Replacements in a minibinder against a Knr4/Smi1-like protein

The starting design was a minibinder of 75 residues that laid two helices and their connecting loop against a Knr4/Smi1-like domain-containing protein from Planetotraspora. All structures and binding outcomes here were computed, and none was measured.

Target sequence: MDVDSVIKQLHDVVRVLLTDFEIRYGYPPDTNALVPADGDEELRALSQQLGAPLPADISAFFGAVEEASLPDLWNGYFIGPPSWIAELHRSREPRFIRHGTTTHEVMIIASCGGGVLYAVPLPDGRPILALPNSAIQNGVYDADVAGFGPVAANLDEFMRTLITAALAEDSIDPFDPYQHHLGDPKVATPLVSDGDRPRN

Starting design: DEDDDEDDDEKIERLIRIGKRIIFSLKDFRSSLSSFLENPDSDGRSYQAWQIAENISKIGRLLKYFIKHLVEFLQ

Computed backbone of the complex, before any changes:
């Protein structure tokens, strides 16, 4: 992952997002910012909490950027900070996913304003998984829900996909598992049901 | 009522953009609320409730601006 290139492109996202925002939308933007990392204390604490080294791309990204807070990018995108990642992991919200008969440990790294969490499986840190709202029982997220699944092969692809969509002429959230974009649905699919099988 | 340079098409497009953001937030609110109500025994309900409240607050703020611009357009 070329972290410097990703950071430069994220700065472009913030700049483009904020250019003439109030003229374009008719209301003032909230604070949209990249917060640079200030040392590595939070990353070391997170790794110590996990009892293992962080995935290399996670460590590289958050070693340079503490937080990307973009409340006005669509309904909001929030990446990090490591203290928040550690808090969710410590509070088990969630700590594992269950998909079929398989349970796997995950680490939440981002969220959106719609309540979708983005996680990486441990220890590999790939793929990036979208976790739409679902039940969490004893720290285990029930992945048998519509919209759950991999959205990027790794953090680099996740960031590049997000950046490309944010800079596009018709800027649409590329990871929206609920299809909240105002297209006229051509298929009668429930927005919040299981998504795998239609009900009679 | 002011003689400004912005034409009616630009004003309508702005109303549409705010309206689209309101609708996005309403759909997020519906999805989050449905999950919250369907999973009464789920862990993390305080965080989910906070997220739902933030969505409602955002919707309220956007509605305030939408109404302001709509009233100005109709004058």
């Amino acid at each position: 992952m070329d972290v410097d290139s990703v950071i430069k492109q994220l700065h472009d996202v913030v700049r483009v997002l904020l250019t003439d925002f109030e003229i374009r939308y008719g209301y003032p933007p909230d604070t949209n910012a990249l917060v640079p990392a200030d040392g590595d204390e939070e990353l070391r604490a997170l790794s110590q909490q996990l009892g293992a080294p962080l995935p290399a791309d996670i460590s590289a990204f958050f070693g340079a950027v503490e937080e990307a807070s973009l409340p006005d990018l669509w309904n909001g995108y929030f990446i990090g900070p490591p203290s928040w990642i550690a808090e969710l992991h410590r509070s088990r919200e969630p700590r594992f996913i269950r998909h079929g008969t398989t349970t796997h440990e995950v680490m939440i790294i981002a969220s959106c304003g719609g309540g979708v969490l983005y996680a990486v499986p441990l220890p590999d840190g790939r793929p990036i998984l979208a976790l739409p709202n679902s039940a969490i029982q004893n720290g285990v997220y029930d992945a048998d829900v519509a919209g759950f699944g991999p959205v990027a092969a790794n953090l680099d692809e996740f960031m590049r996909t997000l950046i490309t969509a944010a800079l596009a002429e018709d800027s649409i959230d590329p990871f929206d598992p609920y299809q909240h974009h105002l297209g006229d649905p051509k298929v009668a699919t429930p927005l919040v049901s299981d998504g795998d099988r239609p009900r009679n | 009522d002011e003689d400004d340079d912005e034409d009616d098409d630009e004003k309508i497009e702005r109303l549409i953009r705010i309206g689209k953001r309101i609708i996005f937030s309403l759909k997020d609110f519906r999805s989050s609320l449905s999950s919250f109500l369907e999973n009464p025994d789920s862990d993390g309900r305080s965080y989910q409730a906070w997220q739902i409240a933030e969505n409602i607050s955002k919707i309220g703020r956007l509605l305030k601006y939408f109404i302001k611009h709509l009233v100005e357009f109709l004058q």

At one end of the interface, the binder's Arg14, Arg17, Ile18 and Arg21 from the first helix, with Arg61, Leu62, Tyr65 and His69 from the second, gathered around the target's stretch from Ile23 to Pro28. In the middle, binder Ser25, Asp28, Asn55 and Lys58 hydrogen-bonded to target Asn75. At the other end, Asp43 in the binder's loop paired backbone to backbone with target Ile136. Each mutant was built on the current lead, the best design up to that point.

Where S32Y was made, the binder's predicted affinity fell. Ser32, on the first helix, had hydrogen-bonded to target Asn133 and the backbone of Gly114. Tyrosine gave up those bonds and rested against target Gly114, Gly115 and Asn133. Its rigid ring may have been too bulky so close to the target's backbone. The starting design remained the lead.

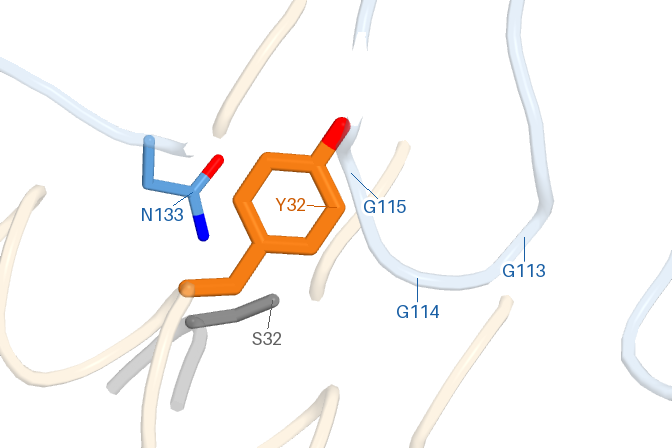
S32Y is shown with the old side chain in gray, the new one in orange, and target Gly113, Gly114, Gly115 and Asn133 in blue. Here and below, any dashes link polar atoms that lie close in one sampled model; the text follows the consensus of the predictions, so the two can differ.

With the current lead as the baseline, F24K raised the predicted affinity for the target. Phe24, on the first helix, had leaned on target His181. Lysine instead lay against target Asn75 and formed a salt bridge with Asp176. Elsewhere, binder Ser31 gained a hydrogen bond to target Asn133, and binder Ile18 lost touch with target Tyr27. A positive charge probably suited this acidic neighborhood better than an aromatic ring. F24K was carried forward.

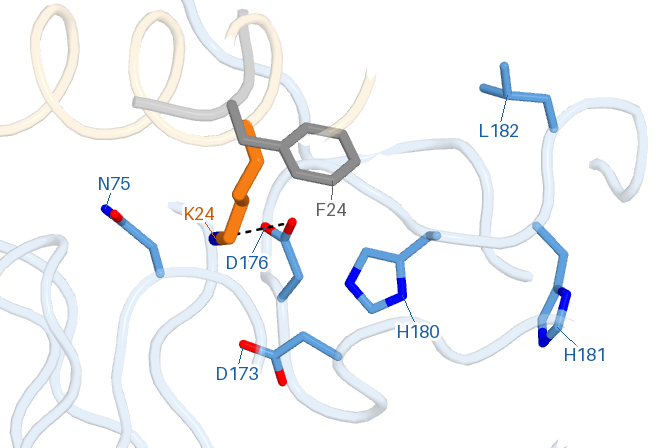
F24K is shown with target Asn75, Asp173, Asp176 and His181.

Next came K27R, and the predicted call was essentially no change in binding. Lys27, on the first helix, had only grazed target Tyr178 and Gln179. Arginine settled against both and against Leu182, bonded to the Tyr178 backbone and formed a salt bridge with target Asp176, while binder Lys24 gained one with target Asp173. The contacts did not explain why this brought no benefit, and the replacement was not kept.

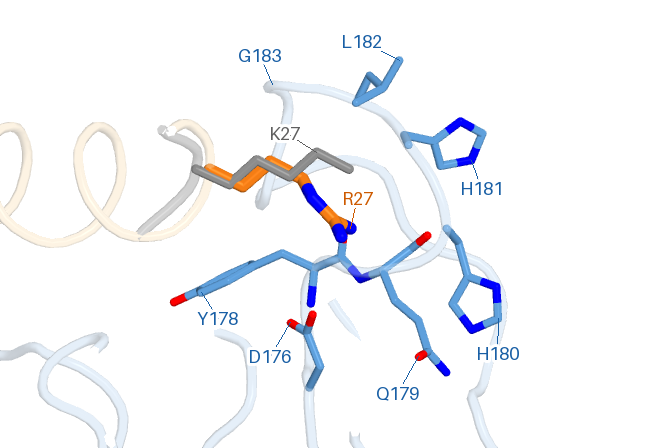
K27R is shown with target Asp176, Tyr178, Gln179 and Leu182.

Modelled binding after R14I, K24Y and H69N was far worse than that of the current lead. On the first helix, Ile14 lost arginine's hydrogen bond to the backbone of target Ile23 and most of its packing, and Tyr24 lost the salt bridge to target Asp176. On the second, Asn69 kept histidine's bond to the backbone of target Gly26, but not its packing. Removing the basic side chains was a plausible cause, though the replacements could not be judged separately.

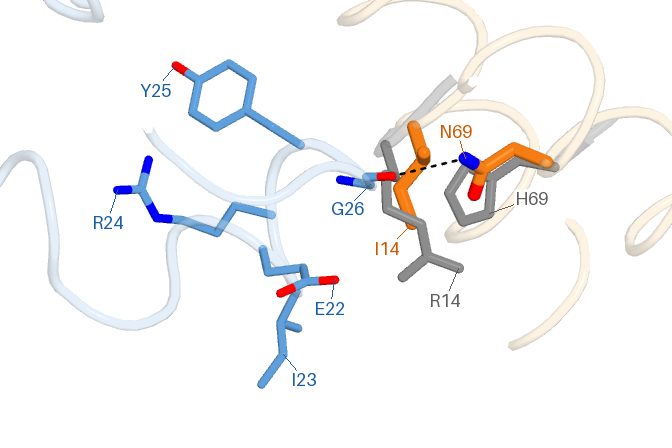
R14I and H69N are shown with target Ile23, Arg24, Tyr25 and Gly26.

The computed affinity of the mutant with D28E, E38L and D41E, set against the current lead, came out far behind. Glu28, on the first helix, kept aspartate's contacts with target Asn75 and Gly114 and also reached Tyr178, but binder Asn55 and Lys58 lost their bonds to the Asn75 side chain. Position 38 had no lasting contact either way, and position 41 in the loop lost its backbone bond to target Gln137. The longer acid at 28 may have disturbed the arrangement around Asn75.

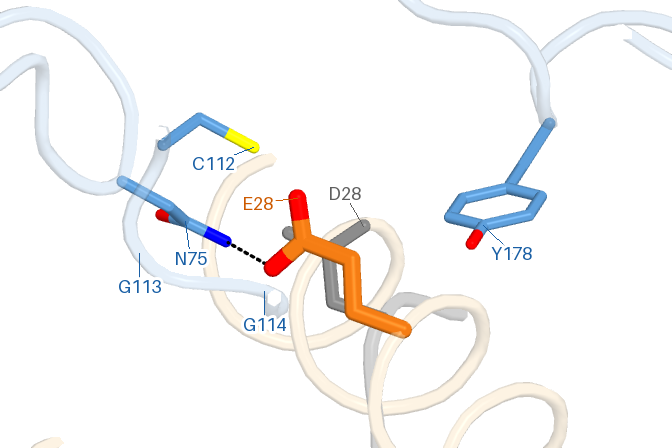
D28E is shown with target Asn75, Gly114 and Tyr178.

E38K with S42A was predicted to weaken binding. Position 38, late in the first helix, stayed clear of the target despite its reversed charge. In the loop, alanine lacked the hydroxyl with which Ser42 had bonded to the backbone of target Ile136, and it touched Ala135 instead. Binder Ser31 also lost its bond to target Asn133. Either the missing bonds or the altered charge could have been responsible.

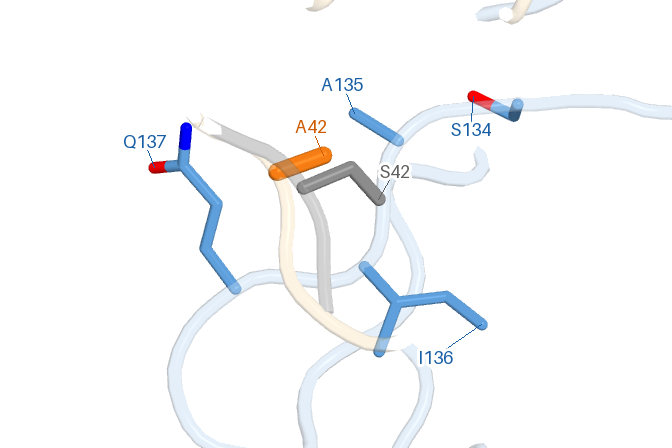
S42A is shown with target Ala135, Ile136 and Gln137.

Where K24E, K27T and D28E were made together on the first helix, predicted affinity dropped steeply. Glu24 lost lysine's hold on target Asn75 and Asp176, while Thr27 picked up contact with target Leu182. Glu28 still bonded to Asn75, but its negative charge sat near Asp176. Presenting acids to an acidic patch was the likely trouble, although no single replacement was isolated.

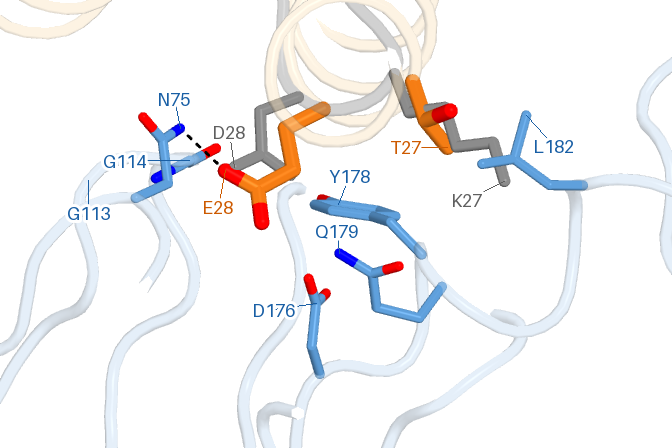
D28E and K27T are shown with target Asn75, Gly114, Asp176 and Leu182.

Against the same baseline, S32D with N39E greatly lowered the expected affinity. Asp32 kept serine's bond to target Asn133 but lost the one to the Gly114 backbone, and binder Ser31 let go of Asn133. In the loop, Glu39 lay against target Ala135 as asparagine had. A carboxylate is costly to remove from water and cannot donate a hydrogen bond, which may have counted against Asp32. The lead still carried only F24K.

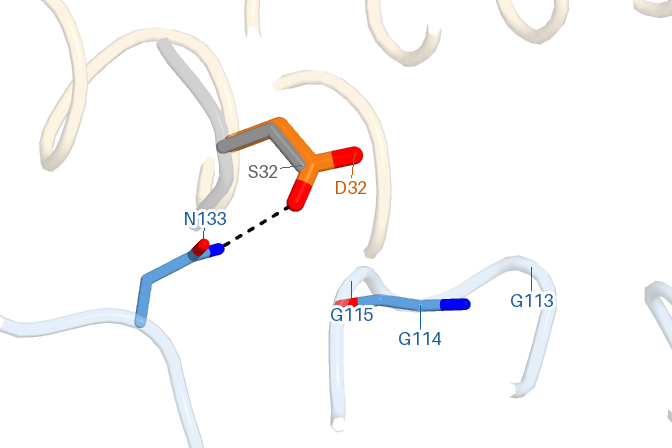
S32D is shown with target Gly114, Gly115 and Asn133.

For G19S with S32L, both on the first helix, the predicted call was enhanced binding. Leu32 traded serine's hydrogen bonds for packing against the same target residues, Gly114 and Asn133. Being uncharged, and smaller and more flexible than tyrosine, leucine may have fitted where the earlier replacements had not. Position 19 made no lasting target contact, but replacing a glycine could have steadied the helix, so the credit could not be divided. Both replacements were carried forward.

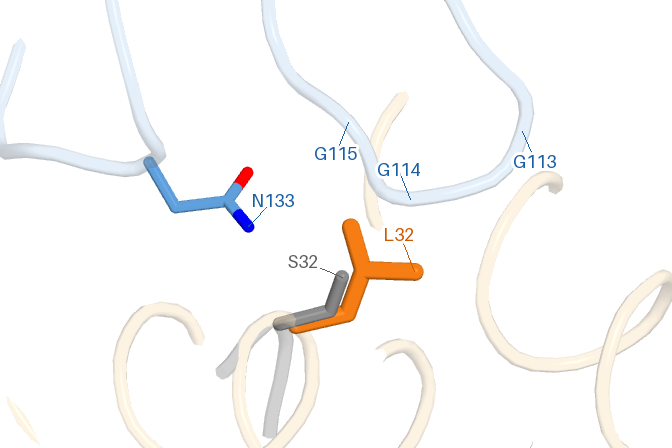
S32L is shown with target Gly114, Gly115 and Asn133.

Predicted binding after S35E and Y65I was worse than that of the current lead. Glu35, on the first helix, touched target Asn133 as serine had. On the second helix, Tyr65 had covered both Tyr27 and Pro28 of the target, whereas isoleucine reached only Tyr27. Aromatic rings stack well on proline, so that loss may have mattered, as may the added charge at 35.

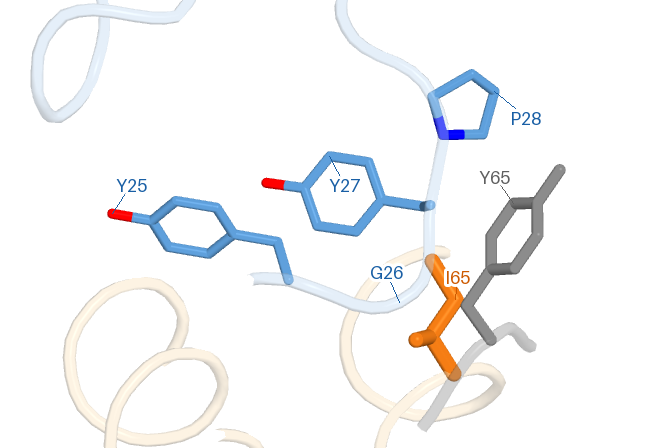
Y65I is shown with target Tyr27 and Pro28.

The modelled affinity of the mutant with D28E, K58E and L62F came out far behind the current lead. On the second helix, Lys58 had bonded to both the backbone and side chain of target Asn75, and glutamate abandoned that contact. Phe62 rested on target Tyr27 as leucine had. Glu28 kept its bond to Asn75, but binder Leu32 came away from target Gly114. Losing lysine as a hydrogen bond donor was a likely cost, possibly compounded by D28E.

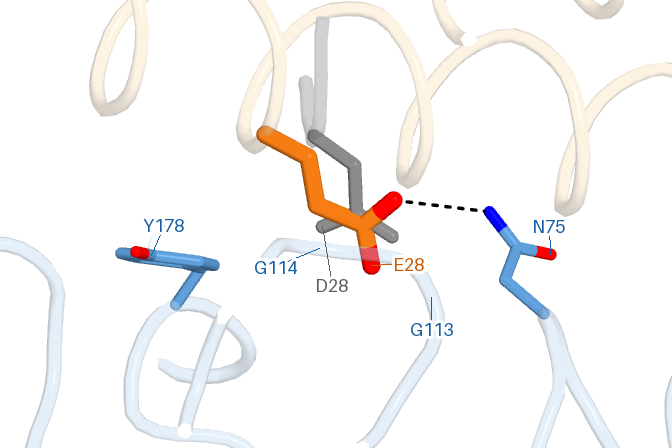
D28E is shown with target Asn75, Gly113, Gly114 and Tyr178.

The combination of S25I, K27R and Y47R was predicted to strengthen binding. On the first helix, Ile25 sat against target Asn75, which serine by then only brushed, while Arg27 hardly reached the target. On the second helix, Tyr47 had made no lasting contact, but arginine formed a salt bridge with target Glu93. The new charge pair and the closer packing could each have helped. All three replacements entered the lead.

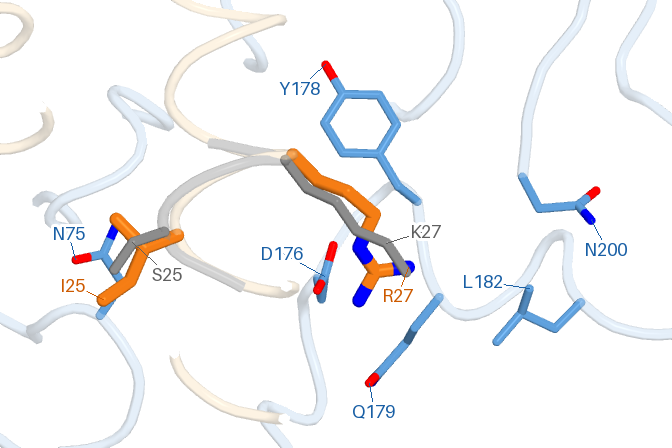
K27R and S25I are shown with target Asn75, Tyr178, Gln179 and Leu182.

Where R47V was made, computed affinity declined. The short, uncharged valine lost the salt bridge to target Glu93 and found no other partner, and binder Ser31 stopped packing against target Tyr178. Because this replacement came alone, it supported the inference that a long, positive side chain at 47 was contributing. Arg47 stayed.

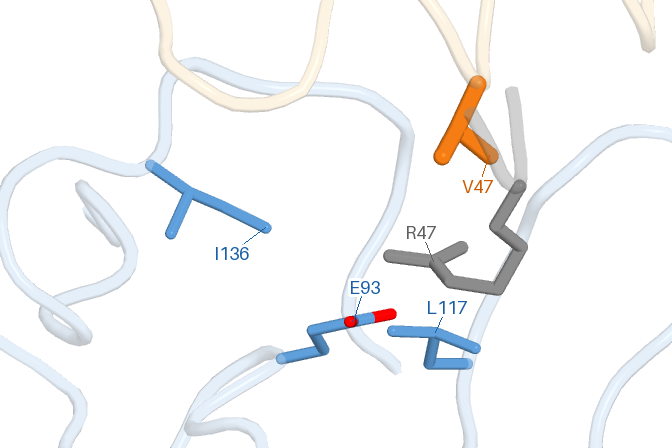
R47V is shown with target Glu93, Leu117 and Ile136.

With the current lead as the baseline, R21E, G44Y and L62E lowered predicted affinity. Arg21, on the first helix, had lain among target Tyr25, Tyr27 and Trp74 while bonding to Tyr27 and the backbone of Asp72. Glutamate retained only the Tyr25 contact. Tyr44 in the loop gained bonds to the backbones of target Ser91 and Arg92, with packing nearby, and Glu62 added a bond to target Tyr27. These gains apparently did not offset the losses, which included the bond from binder Arg61 to the backbone of target Pro28.

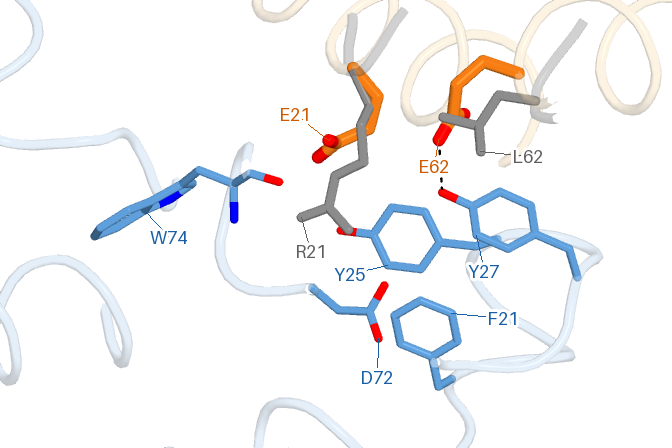
R21E and L62E are shown with target Tyr25, Tyr27, Asp72 and Trp74.

Then came I18G with D43H, and the prediction was little or no effect on binding. Gly18, on the first helix, gave up most of isoleucine's contact with target Tyr25. In the loop, His43 exchanged aspartate's bonds to the backbones of target Asn138 and Gly139 for one to the backbone of Arg92. The main-chain pairing with target Ile136 survived, which may explain the tolerance there. Neither replacement was kept.

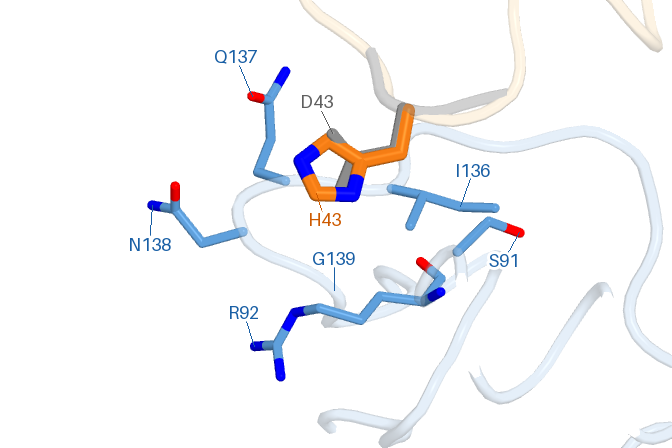
D43H is shown with target Arg92, Ile136, Asn138 and Gly139.

Expected binding after S31A, D41L and Q51L was on par with that of the current lead. Ala31, on the first helix, lost serine's hydrogen bonds to target Asn133 and Tyr178 but still lay against Tyr178. Positions 41 in the loop and 51 on the second helix had at most glancing contact before and after. The serine's bonds seemed dispensable, unless the leucines had compensated, and the lead was unchanged.

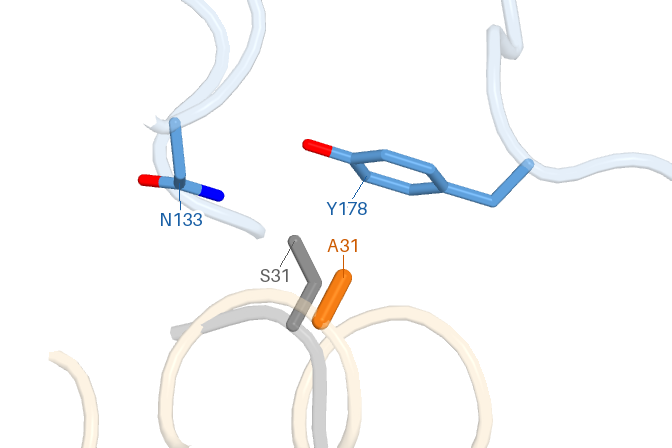
S31A is shown with target Asn133 and Tyr178.

The predicted affinity of the loop mutant with N39H and S42A, set against the current lead, came out even. His39 kept asparagine's contact with target Ala135, while Ala42 again lost the bond to the backbone of target Ile136. That bond therefore looked inessential here, and the earlier setback with S42A may have reflected E38K or the different background. Neither replacement was adopted.

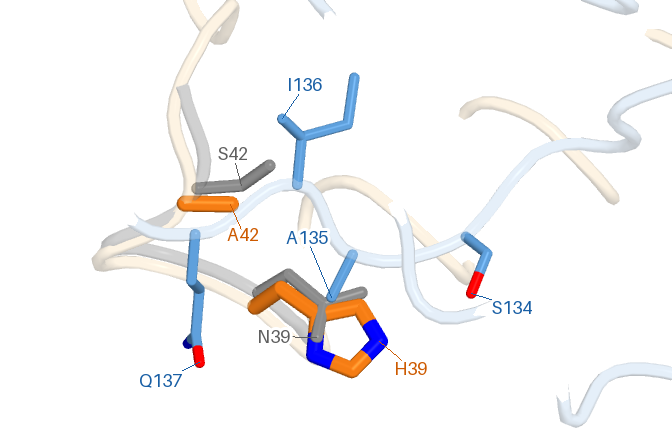
S42A and N39H are shown with target Ala135, Ile136 and Gln137.

The best design overall carried G19S, F24K, S25I, K27R, S32L and Y47R. It was predicted to bind far better than the starting design, and its interface was modelled with confidence.

Final design: DEDDDEDDDEKIERLIRISKRIIKILRDFRSLLSSFLENPDSDGRSRQAWQIAENISKIGRLLKYFIKHLVEFLQ

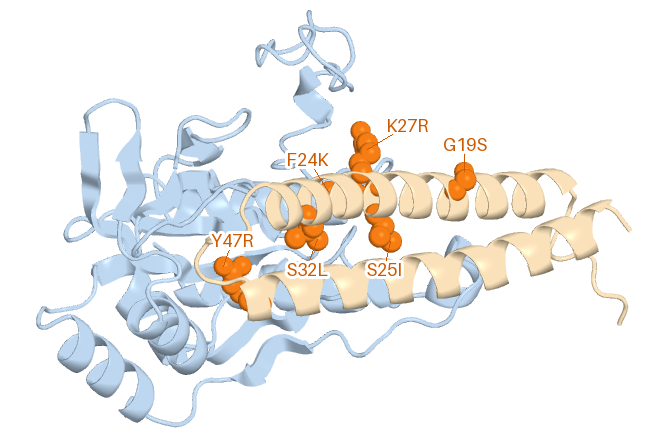
The whole final complex is shown with the target in pale blue, the binder in pale orange, and the side chains that differ from the start as orange spheres.

The predictions most clearly favored long, positive side chains facing the target's acids, with binder Lys24 at Asp173 and Asp176, and binder Arg47 at Glu93. The other preferences came largely from combined replacements and were less certain. Around target Asn75, they were a short acid at binder position 28, a donor such as lysine at 58, and perhaps isoleucine at 25. Beside target Gly114, a medium-sized nonpolar side chain suited position 32. Along the target's stretch from Ile23 to Pro28, the favored binder kept arginines at 14 and 21 and an aromatic ring at 65. The binder's loop tolerated some change while its backbone pairing with target Ile136 held. The predictions argued against tyrosine or aspartate at 32, against lengthening Asp28 to glutamate, and against acids in place of the positive charges at 21, 24 and 58.